Side chain swaps in a minibinder against a DUF3892 protein

The target is a DUF3892 domain-containing protein from Bacteroidota.

Target sequence: MKHFYITAIKYSNDYTHISQVLIHSSNEKGRLNKGKICNKNQIIELLEKGSIIETANYDYEDGYWKIGANVGIVTVDSKKYLRSDPDSIESDNLGNLLLIDEIR

Starting binder: SRARRERQFFLQMIQNFIDQGLKRGDYNVEKLKLFVGVVISKMDEEGVDKEVKKEIISFLKGMLDALKKASSNEEKKKVYEKYKKKLEEKKKQ

Here is the predicted structure of the unmutated complex.
Amino acid sequence: MKHFYITAIKYSNDYTHISQVLIHSSNEKGRLNKGKICNKNQIIELLEKGSIIETANYDYEDGYWKIGANVGIVTVDSKKYLRSDPDSIESDNLGNLLLIDEIR
Amino acid sequence: SRARRERQFFLQMIQNFIDQGLKRGDYNVEKLKLFVGVVISKMDEEGVDKEVKKEIISFLKGMLDALKKASSNEEKKKVYEKYKKKLEEKKKQ
Repeated sequence: MKHFYITAIKYSNDYTHISQVLIHSSNEKGRLNKGKICNKNQIIELLEKGSIIETANYDYEDGYWKIGANVGIVTVDSKKYLRSDPDSIESDNLGNLLLIDEIR
Repeated sequence: SRARRERQFFLQMIQNFIDQGLKRGDYNVEKLKLFVGVVISKMDEEGVDKEVKKEIISFLKGMLDALKKASSNEEKKKVYEKYKKKLEEKKKQ
């Protein structure tokens, strides 16, 4: 079982779905490793294989990465969406994250 | 020097964030707070020069303070434009 953290996202050009995420593992000291870009399908595959994925934001006042929300899959009409809330809504929503383009 | 290259890297990173906000009309205080966290985390991870880190943090905190005081989108846009100009001046140093 593996545990990953998402810190930024990128929408598709038409803004209809999340196309990419910046995803991290943690090291043995509990800090986030350098992030990797993964597409939506890679995230779905990780979740379906039993990985735990959560969002995270760095709180510079406390000096730690803080866990946001659990990331799950919602299936509507055979289409899979990434959701960080319990709703069965036909869209990707991982909450309030930075865009990958904003942190380049 | 290494410190100068680090400084220019983070100044460019901040410039990109500001430009993305201006492009989208997105001047959100909470996004800027998250961005400050990303920058500080990255500087700590890479062991950035102490004086460079101090300069970058001071710039970002100044921008955050100014943005928190703005009450309208137009005022927030002006904060982004002001700090874009400040950043351009810093890049010449």

All structures and changes in binding here come from computation, not measurement.

The first design is N16S/L34A/S41A. Binder N16 hydrogen bonds to the target backbone at D101 and R104, L34 rests on target N57 and L98, and S41 on target Y58 and W65. The predicted interaction with the target suffers badly, and no reliable pose emerges. Trimming these side chains probably removes too much contact, though no single swap can be blamed. The starting binder remains the working design.

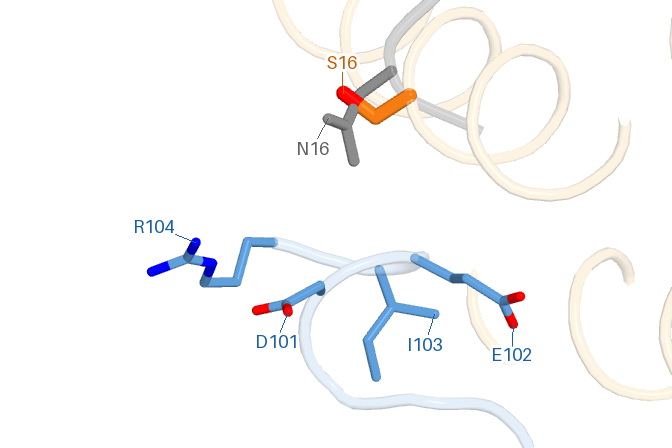
N16S beside target D101, E102, I103 and R104, with the old side chain gray, the new one orange and target residues blue. Dashes in these pictures mark polar contacts in a single prediction; the discussion ignores those that don't recur across predictions.

Next is R24K. The helix 1 arginine lies against target L99 and forms a salt bridge with D101. When you put R24K into the binder, predicted affinity falls sharply, and the complex cannot be placed with confidence. The charge is conserved, so arginine's reach or its broad guanidinium group probably matters.

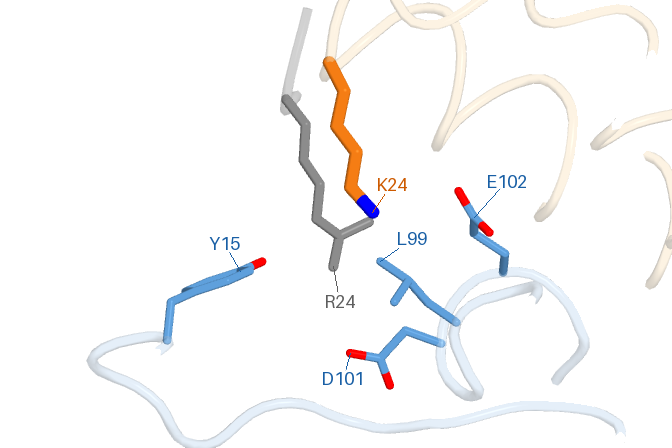
R24K near target Y15, L99, D101 and E102.

F35Y adds a hydroxyl to a helix 2 ring that sits on target I103. Taken alone, this variant may well bind about as tightly as the working design, going by the prediction. Tyrosine still covers I103, suggesting that the ring does the work. F35 stays.

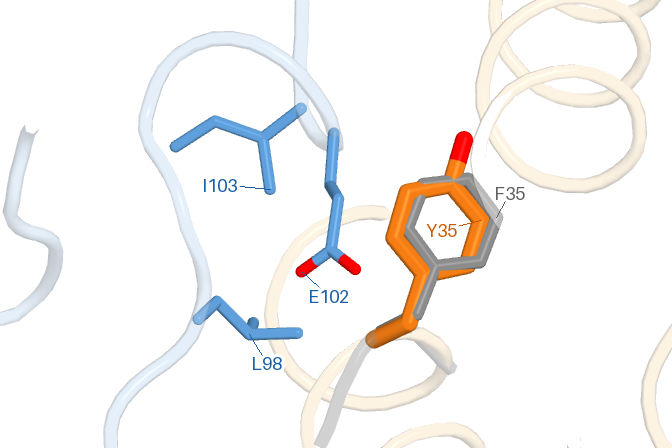
F35Y with target L98, E102 and I103.

In F17Y/S41N/E45D, binder F17 starts against target E102, S41 against target Y58 and W65, and E45 grazing target L32, N33 and K34. Given these swaps, the model would expect essentially unaltered binding. Y17 keeps the E102 contact, N41 hydrogen bonds to W65, and D45 has no lasting partner. Binder L64 gains target Y60, while packing on target D101, E102 and L98 thins elsewhere. Gains and losses may cancel, and nothing is kept.

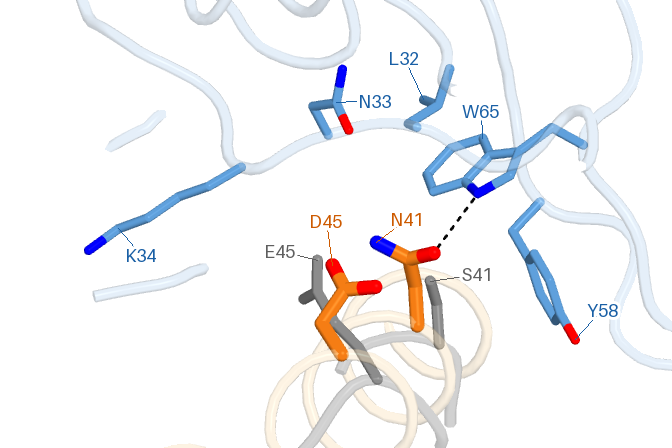
S41N and E45D with target L32, N33, K34, Y58 and W65.

V38Y enlarges a helix 2 residue lying against target L98 and I103. The prediction flags a possible affinity gain. Tyrosine meets the same partners, and its ring plausibly covers these hydrophobic side chains more fully. Binder L34 also reaches target L97, although M13 leaves target I103 and N16 loses its bond to target R104. V38Y joins the working design.

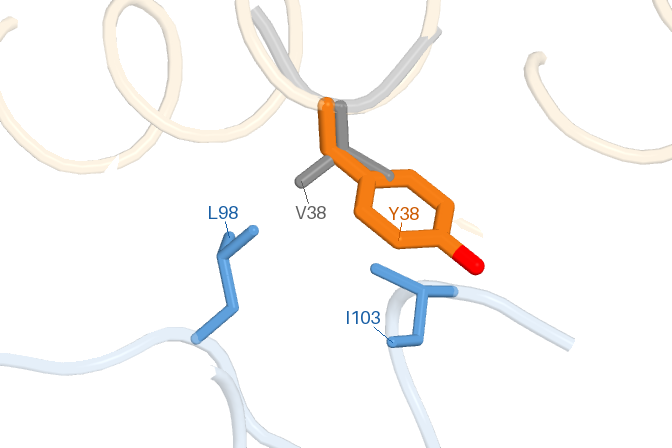
V38Y against target L98 and I103.

F35L replaces the binder ring on target I103 with a smaller, branched side chain. For this variant, the computed strength of binding shrinks greatly. Leucine only brushes target L98, E102 and I103, and binder N16 loses its bond to target D101. Since tyrosine is tolerated, the position seems to need aromatic bulk.

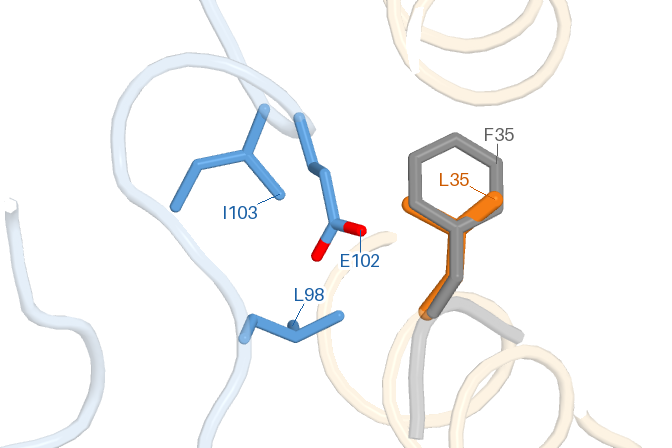
F35L with target L98, E102 and I103.

G37Y puts a ring on a helix 2 glycine that just skims target Y58 and Y60. The modelled interaction suffers heavily, leaving no convincing pose. The helix probably passes too close to those tyrosines to fit a large side chain.

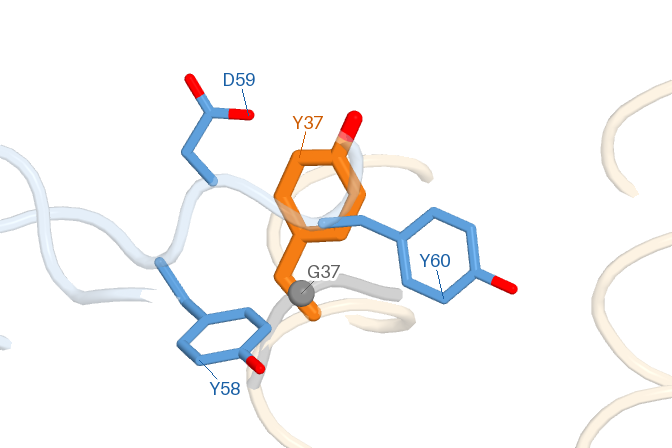
G37Y near target Y58, D59 and Y60.

S41N now comes by itself, at the serine touching target Y58 and W65. When you put it into the binder, predicted affinity rises. Asparagine lies against both rings, and binder N16 regains the target R104 backbone. A slightly larger polar group may fill the site better, a benefit perhaps masked earlier by the companion swaps or the absence of binder Y38. S41N is carried forward.

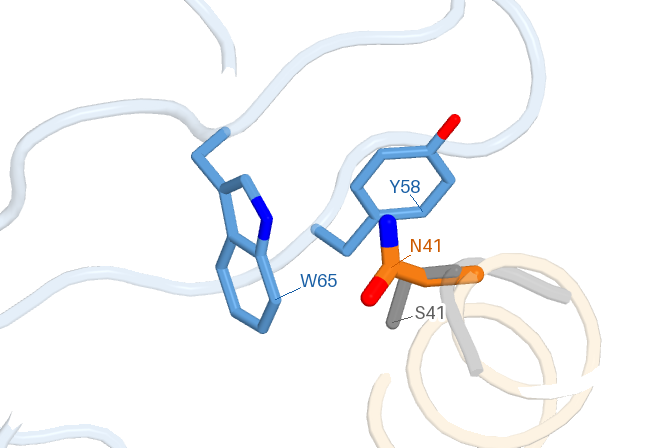
S41N against target Y58 and W65.

L34K changes a helix 2 leucine nestled among target N57, N96, L97 and L98. Taken alone, this variant is expected to bind less tightly than the working design. Lysine keeps N57 and L98 and hydrogen bonds to the N96 backbone, but gives up L97. That bond probably cannot repay the cost of partly burying a charge.

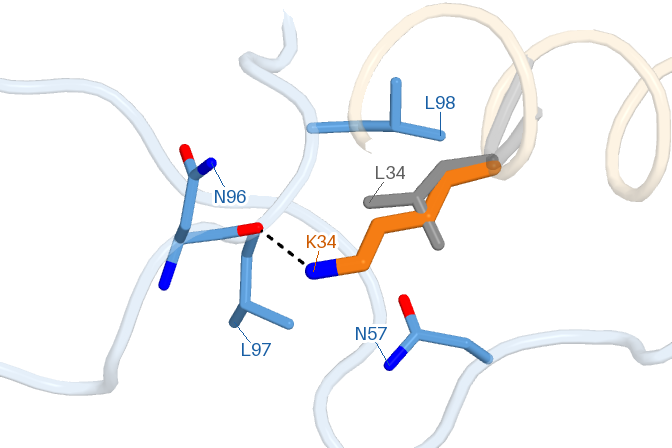
L34K among target N57, N96, L97 and L98.

G21R adds an arginine where helix 1 has no regular contact with the target. Given G21R, the model would expect greatly diminished binding. R21 forms a salt bridge with target E102, but binder K31 stops packing there and N16 loses the target D101 backbone. The new pair appears to disturb a more valuable arrangement.

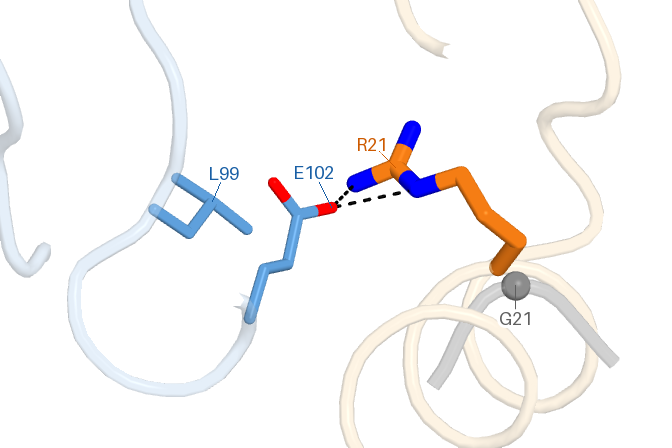
G21R near target L99 and E102.

G47K alters a binder loop glycine with no steady partner on the target. The prediction flags it as a possible no-op for affinity. Lysine finds no partner either, which likely explains the result. Binder N16 lets go of target R104 at no evident cost, and G47 stays.

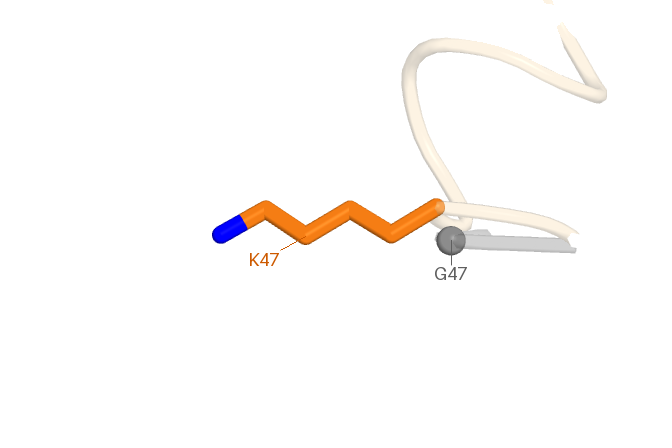
G47K, with no target residue close enough to draw.

N41I puts a hydrophobic residue in place of the asparagine against target Y58 and W65. For this variant, predicted binding strength shrinks. Isoleucine touches both rings, but binder K42 now sits near the similarly charged target K34, and N16 loses target R104. The site may prefer a polar amide to a stiff, branched side chain.

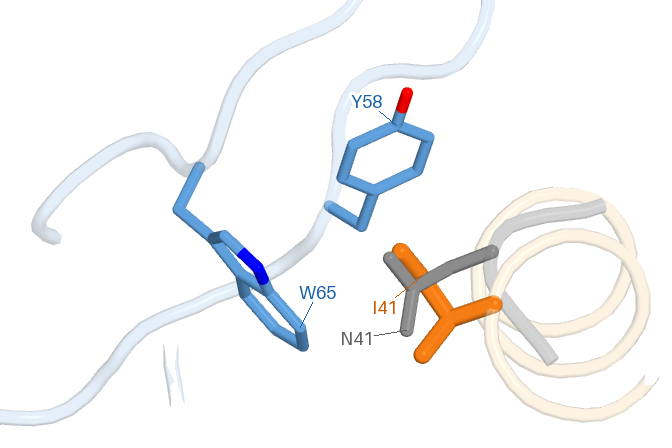
N41I against target Y58 and W65.

In Q20L/K33R/D44K, binder Q20 starts against target D101 and E102, while K33 grazes target Y60 and D44 grazes target Y58. The predicted interaction benefits. L20 and R33 keep their predecessors' contacts, and K44 lands near target R31, a like charge. Leucine might stabilize helix 1, but the contacts do not explain the gain or single out a swap. All three enter the working design.

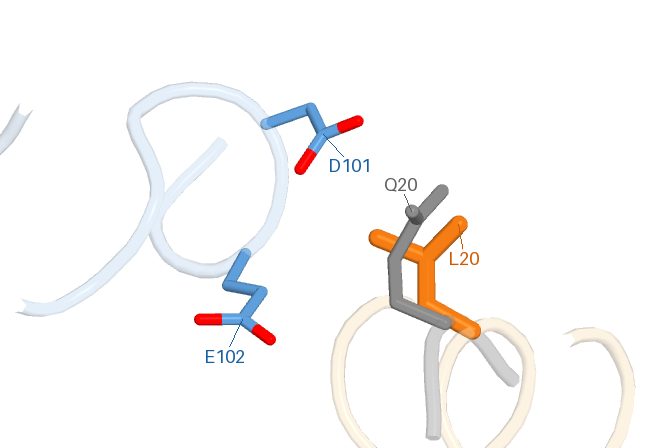
Q20L beside target D101 and E102.

G21R/K31I/N73K changes binder K31, which leans on target E102 and forms a salt bridge with it, plus two positions without steady contacts. When you put these swaps in, predicted affinity falls steeply. R21 pairs with E102 and touches target L99, I31 moves to target N96, and K73 stays unengaged. Binder N16 and R24 lose their bonds to target D101, so both designs containing R21 disrupt that site, a plausible cause.

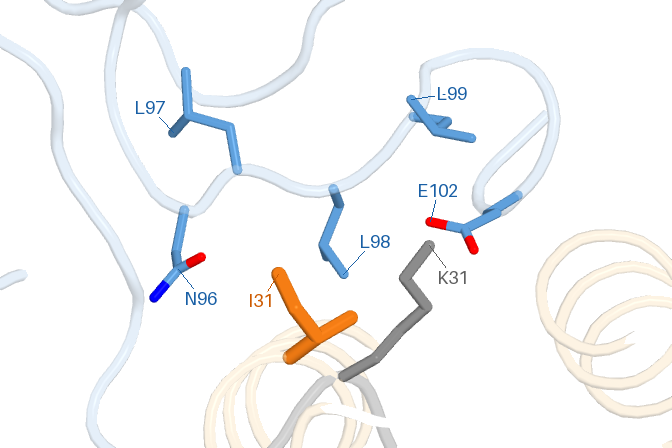
K31I with target N96, L97, L98, L99 and E102.

R24L/F35L/Y38H replaces the arginine paired with target D101, the phenylalanine on target I103 and the tyrosine over target L98 and I103. Taken as a whole, this variant is predicted to bind far less tightly than the working design. There is no trustworthy pose to inspect. F35L is already costly alone, and removing the salt bridge probably adds to that.

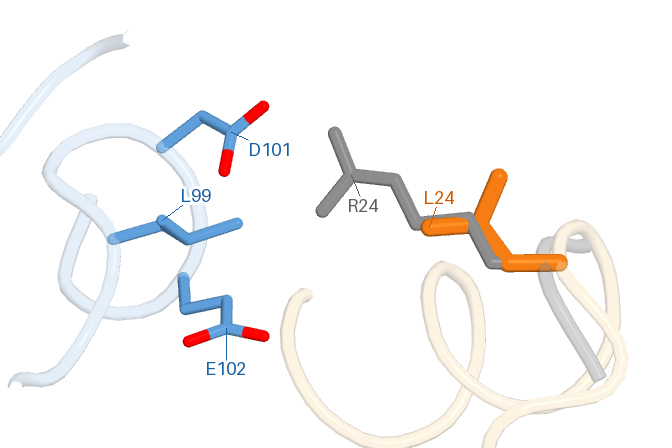
R24L near target L99, D101 and E102, with the variant laid onto the earlier design's pose.

R24L/V36T/I40V changes the same arginine along with two helix 2 residues resting on target Y60. Given these swaps, the model would expect severely diminished binding, and it settles on no clear pose. Every design replacing R24 fares this way, making R24L the main suspect, though poorer packing on Y60 could contribute.

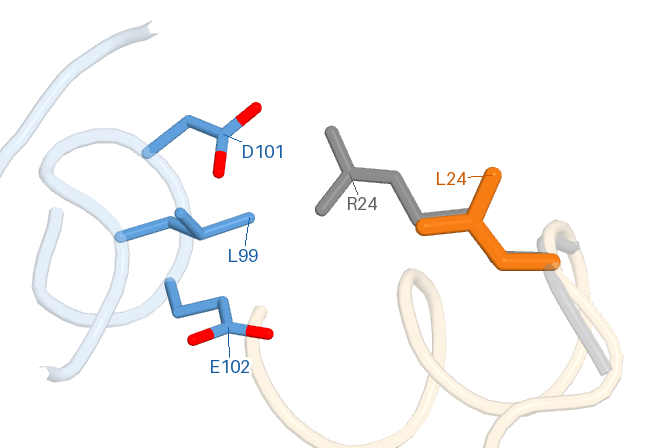
R24L overlaid on the earlier design's pose, beside target L99, D101 and E102.

L34K returns in the updated working design, where the leucine contacts target N57, N96 and L98. The prediction flags a possible large affinity loss. This time no dependable pose appears. Losing in both backgrounds suggests the site prefers a nonpolar residue, though the greater penalty here is unexplained.

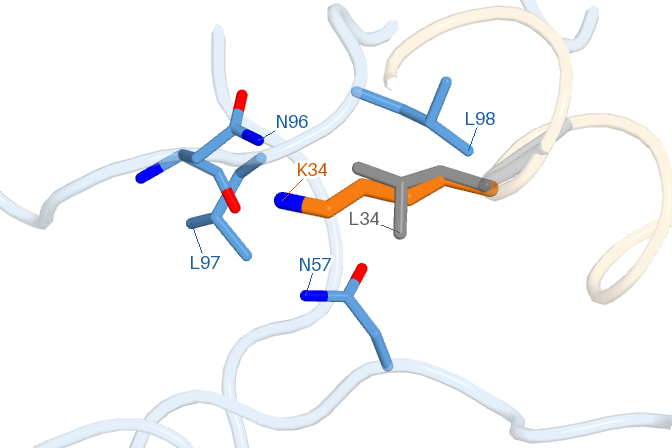
L34K laid onto the earlier design's pose, among target N57, N96, L97 and L98.

In M13Q/D26L/Y38H, binder M13 starts by brushing target I103 and R104, loop residue D26 sits near the likewise negative target E102, and Y38 covers target L98 and I103. For this variant, computed binding strength shrinks drastically. Q13 hydrogen bonds to the I103 backbone, L26 has no stable contact, H38 keeps the tyrosine's partners, and binder K61 leaves target Y60. The smaller, more polar histidine may cover the patch poorly, but its effect is not isolated.

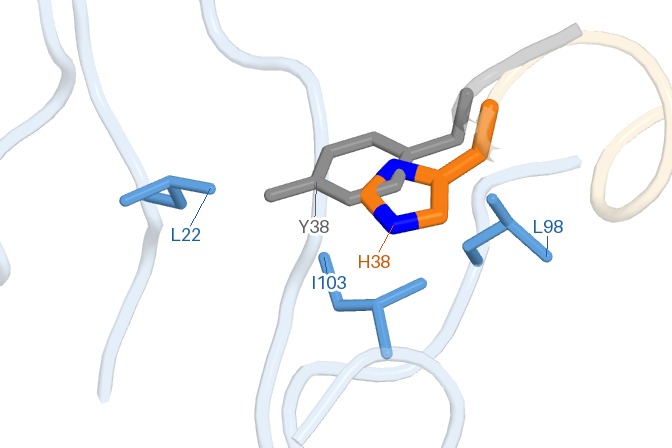
Y38H with target L22, L98 and I103.

The best design overall carries Q20L/K33R/V38Y/S41N/D44K and is predicted to bind far better than the start, with a confidently modelled interface.

Final sequence: SRARRERQFFLQMIQNFIDLGLKRGDYNVEKLRLFVGYVINKMKEEGVDKEVKKEIISFLKGMLDALKKASSNEEKKKVYEKYKKKLEEKKKQ

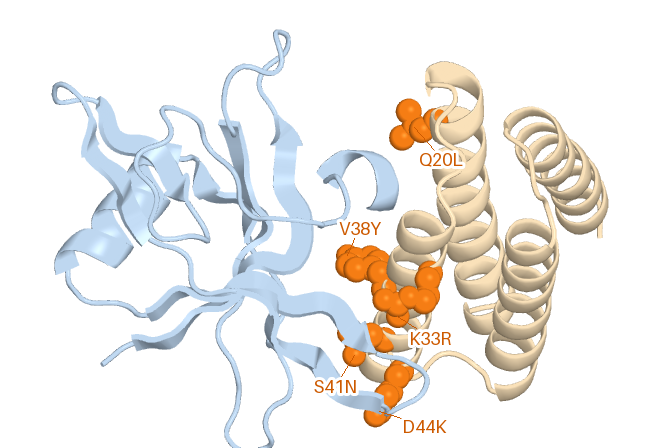
The final complex, with the target pale blue, the binder pale orange and side chains that differ from the start as orange spheres.

For this target, the predictions favor aromatic cover over L98 and I103, supplied by phenylalanine or tyrosine at binder position 35 and tyrosine at 38, with leucine at 34 alongside. At the acidic target pair D101 and E102, they favor salt bridges from binder R24 and K31, a backbone hydrogen bond from N16, and packing from F17 and L20. Of that group, only R24 is tested alone. The target's Y58, Y60 and W65 suit a close-fitting helix with glycine at 37, asparagine at 41, and nonpolar V36 and I40.

The predictions argue against replacing binder R24, even with lysine, and against lysine at 34, leucine at 35, a bulky ring at 37 or isoleucine at 41. They also disfavor arginine at 21, whose new salt bridge comes at the expense of existing contacts with the target's acidic pair.